A leucine at the end of a helix, ringed by binder side chains, was the most distinctive residue of the site on the DUF1659 domain-containing protein, against which variants of a nanobody (VHH) were compared. All structures and binding outcomes were predicted by computer, and none was measured.

Target sequence: MAVETIVTDLTLRLVLNAGLDKNGKTVFKNKQLKQVKPNADLEKVHDVARALSSLQELKLHAVQVVSTTDLSNL

Starting nanobody: QLQLVESGGGLVQAGGSLRLSCTASGSTDVMGWFRQGPGKEREFVAMINWRDGSTYYADSVKGRFTISRDNAKNTLYLQMNSLKSEDTAVYYCAAYIFGDDDLILVWGKGTRVTVSS

Predicted complex (target, then binder):
């Protein structure tokens, strides 16, 4: 209860299916948009991710948000 | 490096129309429009794939706004019809470039649209 959390940075990551390697394993490519505002509305971030994914040729495997969070109780 | 210059903003009465333009100084993969209304966060409006012309619209503007491009002039357009007071905002041109690891986003300076009752 005494520890507070503050998100200080967000990165939007699109995980795209890039097909199969020579061994038949799925290859994923990440496309990352760094420095998304830490307080961004995640539903709106997801909407943008869907829009971008629909407008490029690789199939979208996942949409991820990577965050950096400060912990503080001082 | 990549620069985006918007134009076409102004004052318009509700129910009216306005066309925004954005000229890019270089190559892009996807271009689009965002807007920021008074006291609100910047929000997605529409995007277009630069190569094949496919589009994606926010629900709030479907049927009223049309995004298009002119590859020869490297210019993005937004035709805004049936304007409502809720459409009042600064409209930003955006360009996305798909790098190897990176999704690079470049913004224009914005053009103001005011819809009066």
């Amino acid at each position: 209860m005494a520890v507070e959390t503050i998100v200080t940075d967000l990165t939007l990551r699109l995980v795209l299916n890039a097909g199969l390697d020579k061994n038949g394993k799925t290859v994923f490519k990440n496309k990352q948009l760094k420095q998304v505002k830490p307080n961004a509305d995640l539903e709106k971030v997801h909407d943008v991710a869907r829009a971008l994914s629909s407008l490029q040729e690789l199939k979208l495997h996942a949409v991820q948000v990577v965050s950096t969070t400060d912990l503080s109780n001082l | 490096q990549l620069q985006l210059v918007e134009s076409g903003g102004g004052l318009v009465q509700a129910g009216g129309s306005l066309r925004l333009s954005c000229t890019a100084s270089g190559s892009t993969d996807v271009m689009g429009w965002f807007r920021q209304g008074p006291g609100k966060e910047r929000e997605f409006v529409a995007m277009i794939n630069w190569r094949d012309g496919s589009t994606y619209y926010a629900d709030s503007v479907k049927g009223r706004f049309t995004i298009s491009r002119d590859n020869a002039k490297n210019t993005l357009y937004l035709q805004m019809n049936s304007l409502k007071s809720e459409d009042t905002a600064v409209y930003y041109c955006a360009a996305y470039i798909f790098g190897d690891d990176d999704l690079i986003l470049v913004w224009g300076k914005g053009t103001r649209v005011t819809v009066s009752s």

Residues were numbered sequentially along each chain, not by an antibody scheme. That leucine, target Leu55, initially met binder Val30, Met47, Asn49 and Tyr56. Target Val48, Ala51 and Leu52 extended the nonpolar face of the helix, while binder residues from Gly99 to Leu105 ran beside a target strand comprising Lys31, Gln32 and Leu33. The starting nanobody served as the reference until a mutant surpassed it.

## Mutant 1

Changing binder serine 54 to asparagine left the modelled interaction about as strong as before. Both side chains only grazed target Leu55, and although binder Asn49 lost its packing against that leucine, there was no evident cost. Serine was retained.

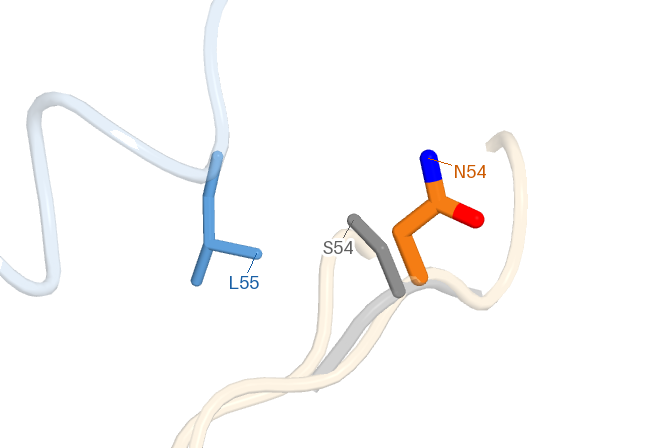
Binder serine 54 to asparagine beside target Leu55, with the old side chain in gray, the new one in orange and the target in blue. Dashes in these pictures mark polar contacts in a single prediction; the text follows the consensus of the predictions, so the two can differ.

## Mutant 2

The substitution of binder tyrosine 96 to alanine weakened the modelled interaction. The tyrosine had rested against target Leu52, whereas the mutant could not be placed reliably on the target. A methyl group was probably too small to cover this nonpolar patch, and Tyr96 stayed.

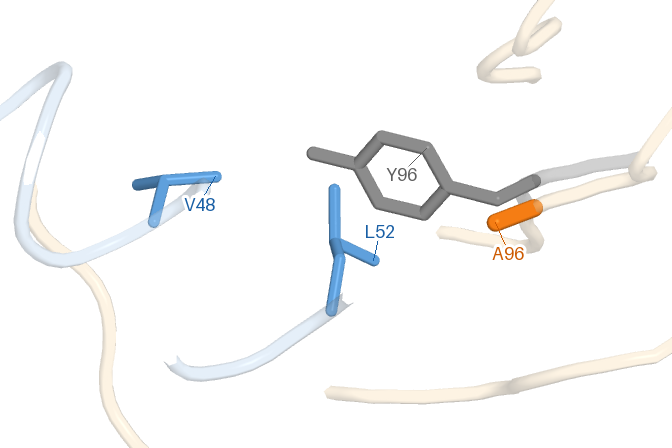
Binder tyrosine 96 to alanine, with target Val48 and Leu52.

## Mutant 3

Binder methionine 47 to tyrosine was combined with phenylalanine 98 to leucine, and the modelled interaction became weaker. In the reference, Met47 lay against target Ala51, Leu52 and Leu55, and Phe98 against target Gln56. The mutant gave no dependable binding geometry, so the loss could not be assigned to either substitution, and neither was kept.

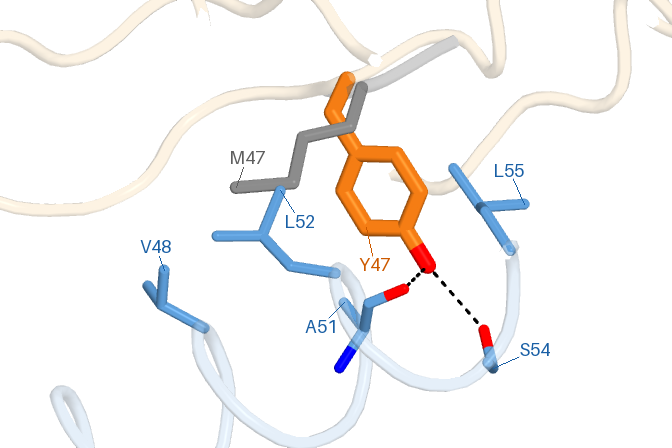
Binder methionine 47 to tyrosine, with target Val48, Ala51, Leu52, Ser54 and Leu55.

## Mutant 4

With binder serine 54 to tyrosine, the modelled interaction was essentially unchanged. The ring packed against target Leu55, which the serine had scarcely reached, but added contact with this already surrounded leucine apparently offered little. The reference stood.

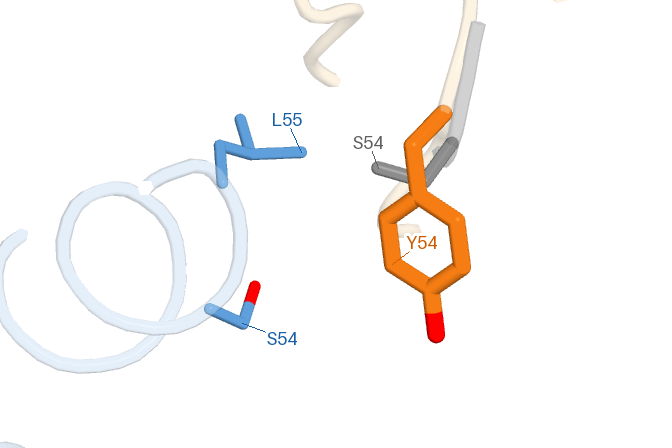
Binder serine 54 to tyrosine, near the target's Ser54 and Leu55.

## Mutant 5

Changing binder asparagine 49 to arginine made the modelled interaction stronger. Arginine gave up the asparagine's hydrogen bond to the backbone of target Leu55, but still packed against that residue and formed a salt bridge with target Glu57. Its length and positive charge probably suited the acidic loop residue just beyond the helix. This mutant became the reference.

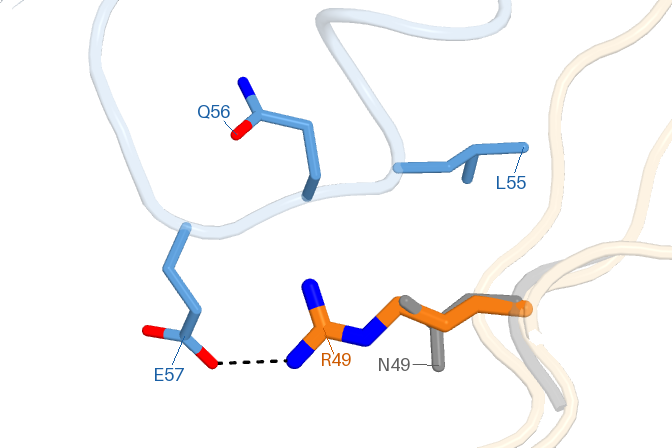
Binder asparagine 49 to arginine, with target Leu55, Gln56 and Glu57.

## Mutant 6

After the substitution of binder leucine 105 to phenylalanine, the modelled interaction was much weaker. Leu105 had contacted Leu33 on the target strand, and no trustworthy arrangement emerged for the mutant. The larger, rigid ring may not have fitted where the branched aliphatic chain did, and leucine was retained.

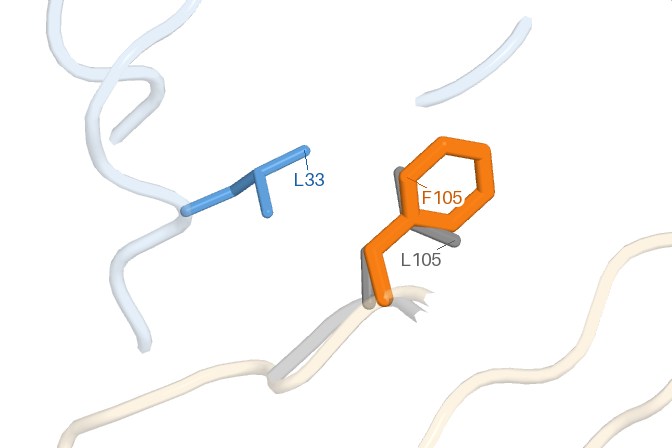
Binder leucine 105 to phenylalanine, with target Leu33.

## Mutant 7

Together, binder methionine 47 to tyrosine and leucine 103 to isoleucine weakened the modelled interaction. Tyr47 met target Ala51, Leu52 and Leu55, as methionine had. Ile103 preserved the main-chain hydrogen bond with target Gln32, but its packing moved from target Leu33 to Lys31. This mutant alone could not separate the effects, and the pair was dropped.

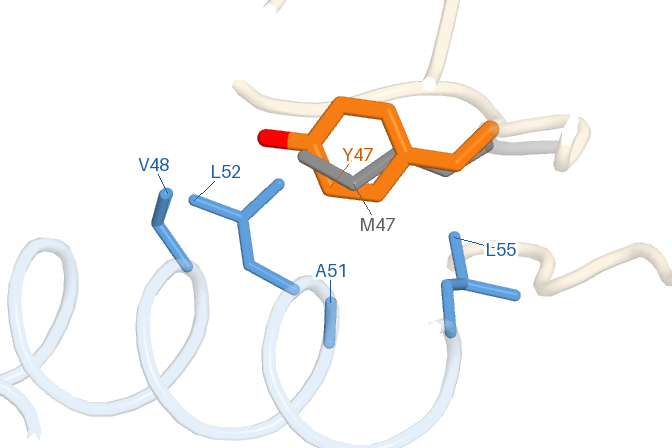
Binder methionine 47 to tyrosine, with target Val48, Ala51, Leu52 and Leu55.

## Mutant 8

Binder aspartate 102 to asparagine made no appreciable difference to the modelled interaction. Either residue made only marginal contact with target Lys31 and Gln32, suggesting that the negative charge contributed little despite the nearby lysine. Asp102 remained.

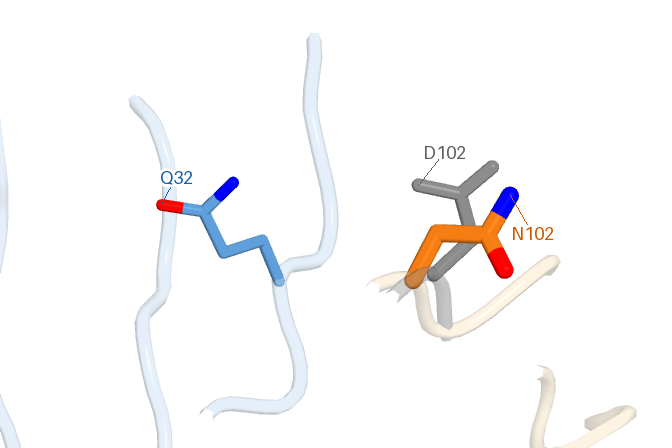
Binder aspartate 102 to asparagine, with target Gln32.

## Mutant 9

On changing binder tyrosine 56 to arginine, the modelled interaction held steady. Arginine kept the packing against target Ser54 and Leu55, lost that against target Ala51, and added a hydrogen bond to the same serine. The polar gain may have balanced the nonpolar loss, and the substitution was not carried forward.

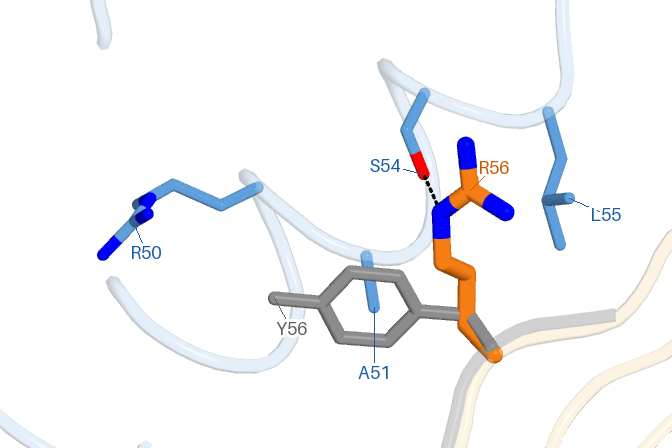
Binder tyrosine 56 to arginine, with target Arg50, Ala51, Ser54 and Leu55.

## Mutant 10

Binder methionine 47 to tyrosine, made alone, greatly weakened the modelled interaction. Methionine had fitted against target Ala51, Leu52 and Leu55, while the mutant had no reliable docked position. A flexible, slender chain probably followed this helix surface better than a bulky ring, and Met47 stayed. The milder loss in mutant 7, against the same reference, suggested that Ile103 had partly compensated.

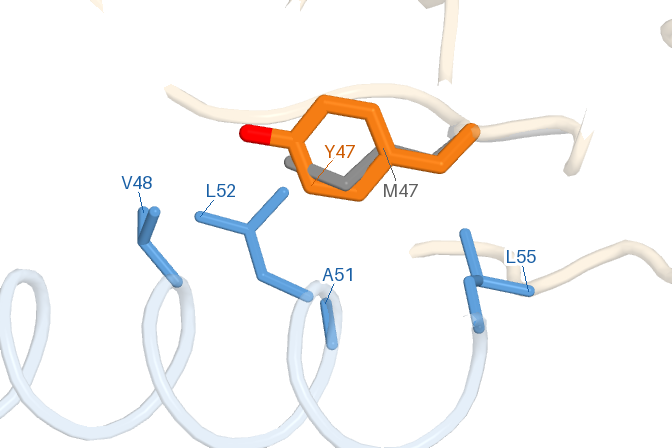
Binder methionine 47 to tyrosine, beside target Val48, Ala51, Leu52 and Leu55.

## Mutant 11

Changing binder tyrosine 96 to leucine produced a far weaker modelled interaction. The complex was too uncertain to show what replaced the tyrosine's contact with target Leu52. As alanine had also fared poorly, nonpolar character alone seemed insufficient, and the ring's shape or reach may have mattered. Tyr96 was kept.

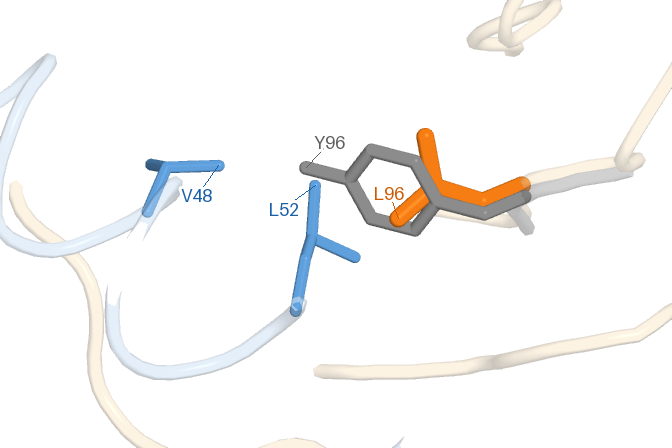
Binder tyrosine 96 to leucine, with target Val48 and Leu52.

## Mutant 12

With binder phenylalanine 98 to tryptophan, the modelled interaction grew stronger. Phenylalanine had leaned on target Gln56, and tryptophan held that contact while also reaching target Leu14 and Lys31. The larger indole appeared to span the space between the loop and the strands. The new reference carried both Arg49 and Trp98.

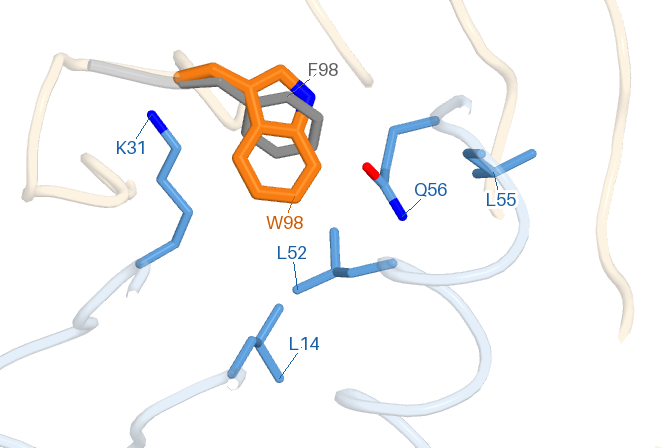
Binder phenylalanine 98 to tryptophan, with target Leu14, Lys31, Leu52, Leu55 and Gln56.

## Mutant 13

Binder methionine 47 to tyrosine and leucine 103 to isoleucine, now paired in the Trp98 background, made the modelled interaction weaker. Tyr47 retained methionine's helix partners, and Ile103 kept the main-chain bond while extending its packing from target Leu33 to Leu14, Lys31 and Gln32. Binder Trp98 gained target Leu52, but binder Glu43 and Tyr56 lost their packing against target Lys44 and Ser54, respectively. The tyrosine may have unsettled the fit along the helix, and the pair was discarded.

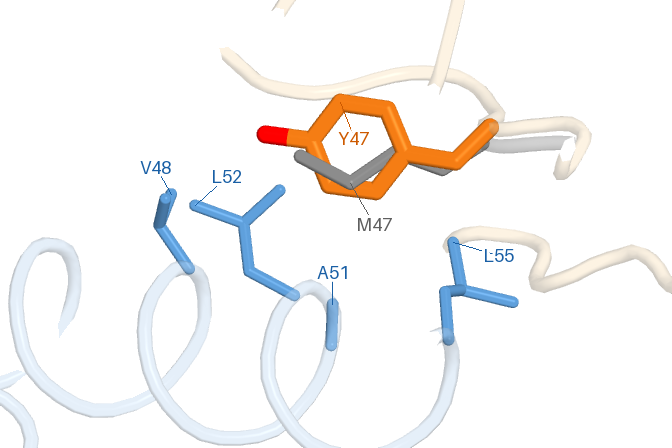
Binder methionine 47 to tyrosine, shown with target Val48, Ala51, Leu52 and Leu55.

## Mutant 14

The substitution of binder isoleucine 48 to tyrosine left the modelled interaction much weaker. Both residues merely brushed target Leu55, and binder Leu103 even gained contact with target Leu52, so the contacts did not explain the result. Disturbed packing within the nanobody was one possibility. Ile48 was retained.

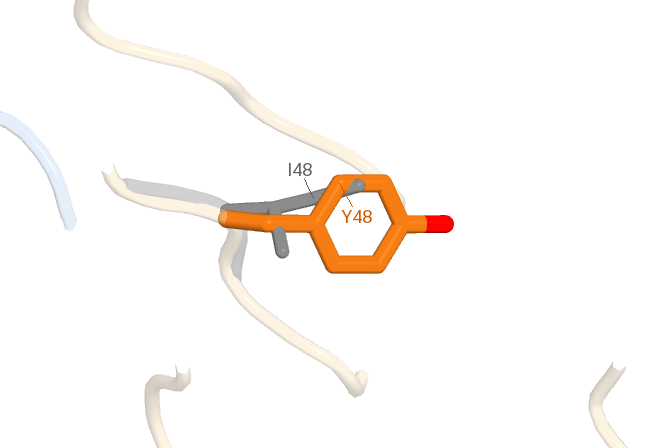
Binder isoleucine 48 to tyrosine, with no target residue near enough to be drawn.

## Mutant 15

Changing binder leucine 103 to tryptophan weakened the modelled interaction. The main-chain bond to target Gln32 survived, but the side chain left target Leu33 for Lys31 and Leu52. Binder Tyr96 picked up target Leu33, and binder Asp102 engaged target Gln32 and Lys34. However, binder Trp98 lost target Leu14, and binder Gly99 lost its hydrogen bond to target Lys31. The indole seemed to rearrange the loop at a net cost, and it was not kept.

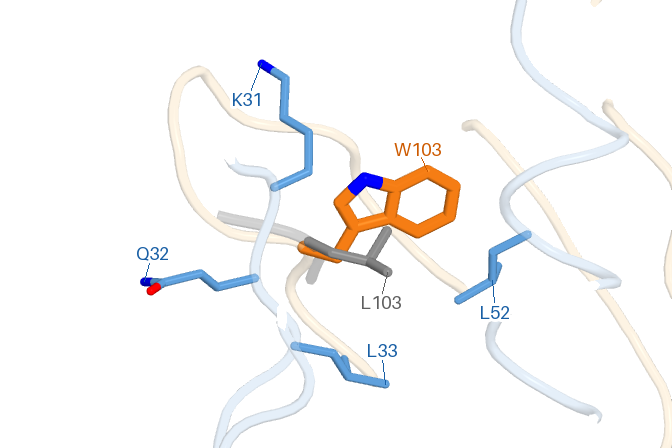
Binder leucine 103 to tryptophan, with target Lys31, Gln32, Leu33 and Leu52.

## Mutant 16

When binder aspartate 101 to glutamate accompanied leucine 103 to isoleucine, the modelled interaction became stronger. Both positions kept their main-chain hydrogen bonds with target Gln32, and Ile103 packed against target Lys31 and Gln32 as well as Leu33. Binder Trp98 exchanged target Leu14 for Leu52. Isoleucine's β-branched shape may have favored pairing with the strand, although neither substitution was tested alone. Both were carried forward.

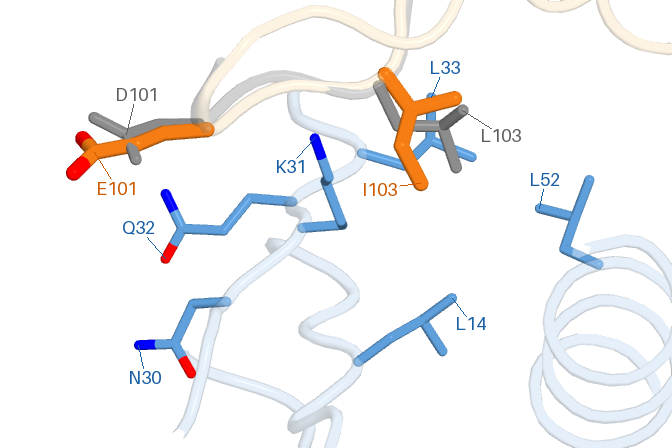
Binder leucine 103 to isoleucine and aspartate 101 to glutamate, with target Leu14, Asn30, Lys31, Gln32, Leu33 and Leu52.

## Overall result

Mutant 16 was the best design, differing from the start by Arg49, Trp98, Glu101 and Ile103. Its modelled interaction was far stronger than that of the starting nanobody, and its interface was predicted with moderate confidence.

Final nanobody: QLQLVESGGGLVQAGGSLRLSCTASGSTDVMGWFRQGPGKEREFVAMIRWRDGSTYYADSVKGRFTISRDNAKNTLYLQMNSLKSEDTAVYYCAAYIWGDEDIILVWGKGTRVTVSS

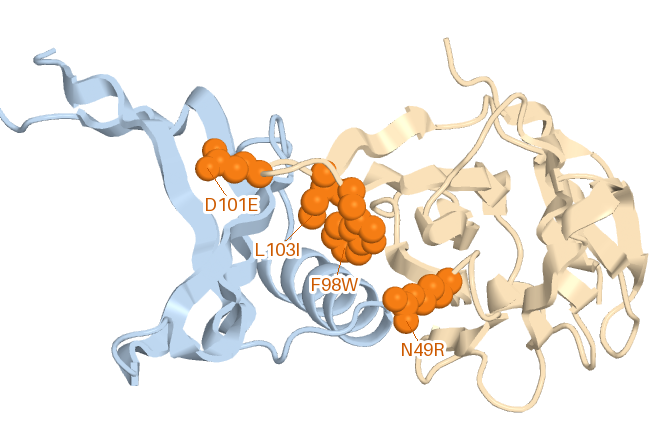
The whole final complex, with the target in pale blue, the binder in pale orange and the side chains that differ from the start as orange spheres.

Against the target helix, the predictions favored a close nonpolar fit, with flexible Met47 on target Ala51, Leu52 and Leu55 and aromatic Tyr96 on Leu52, flanked by binder Val30, Phe34, Phe44 and Tyr56. Beyond the helix, they favored a long, positive side chain at binder position 49, which joined binder Arg51 in pairing with target Glu57, and a large aromatic at 98 against target Gln56. Along the target strand, they favored main-chain hydrogen bonds from binder positions 99, 100, 101 and 103, with branched aliphatic side chains at 103 and 105 covering target Leu33.

The substitutions tried at binder positions 54, 56 and 102 made little predicted difference. Those the predictions disfavored were tyrosine at binder position 47 or 48, alanine or leucine at 96, tryptophan at 103 and phenylalanine at 105.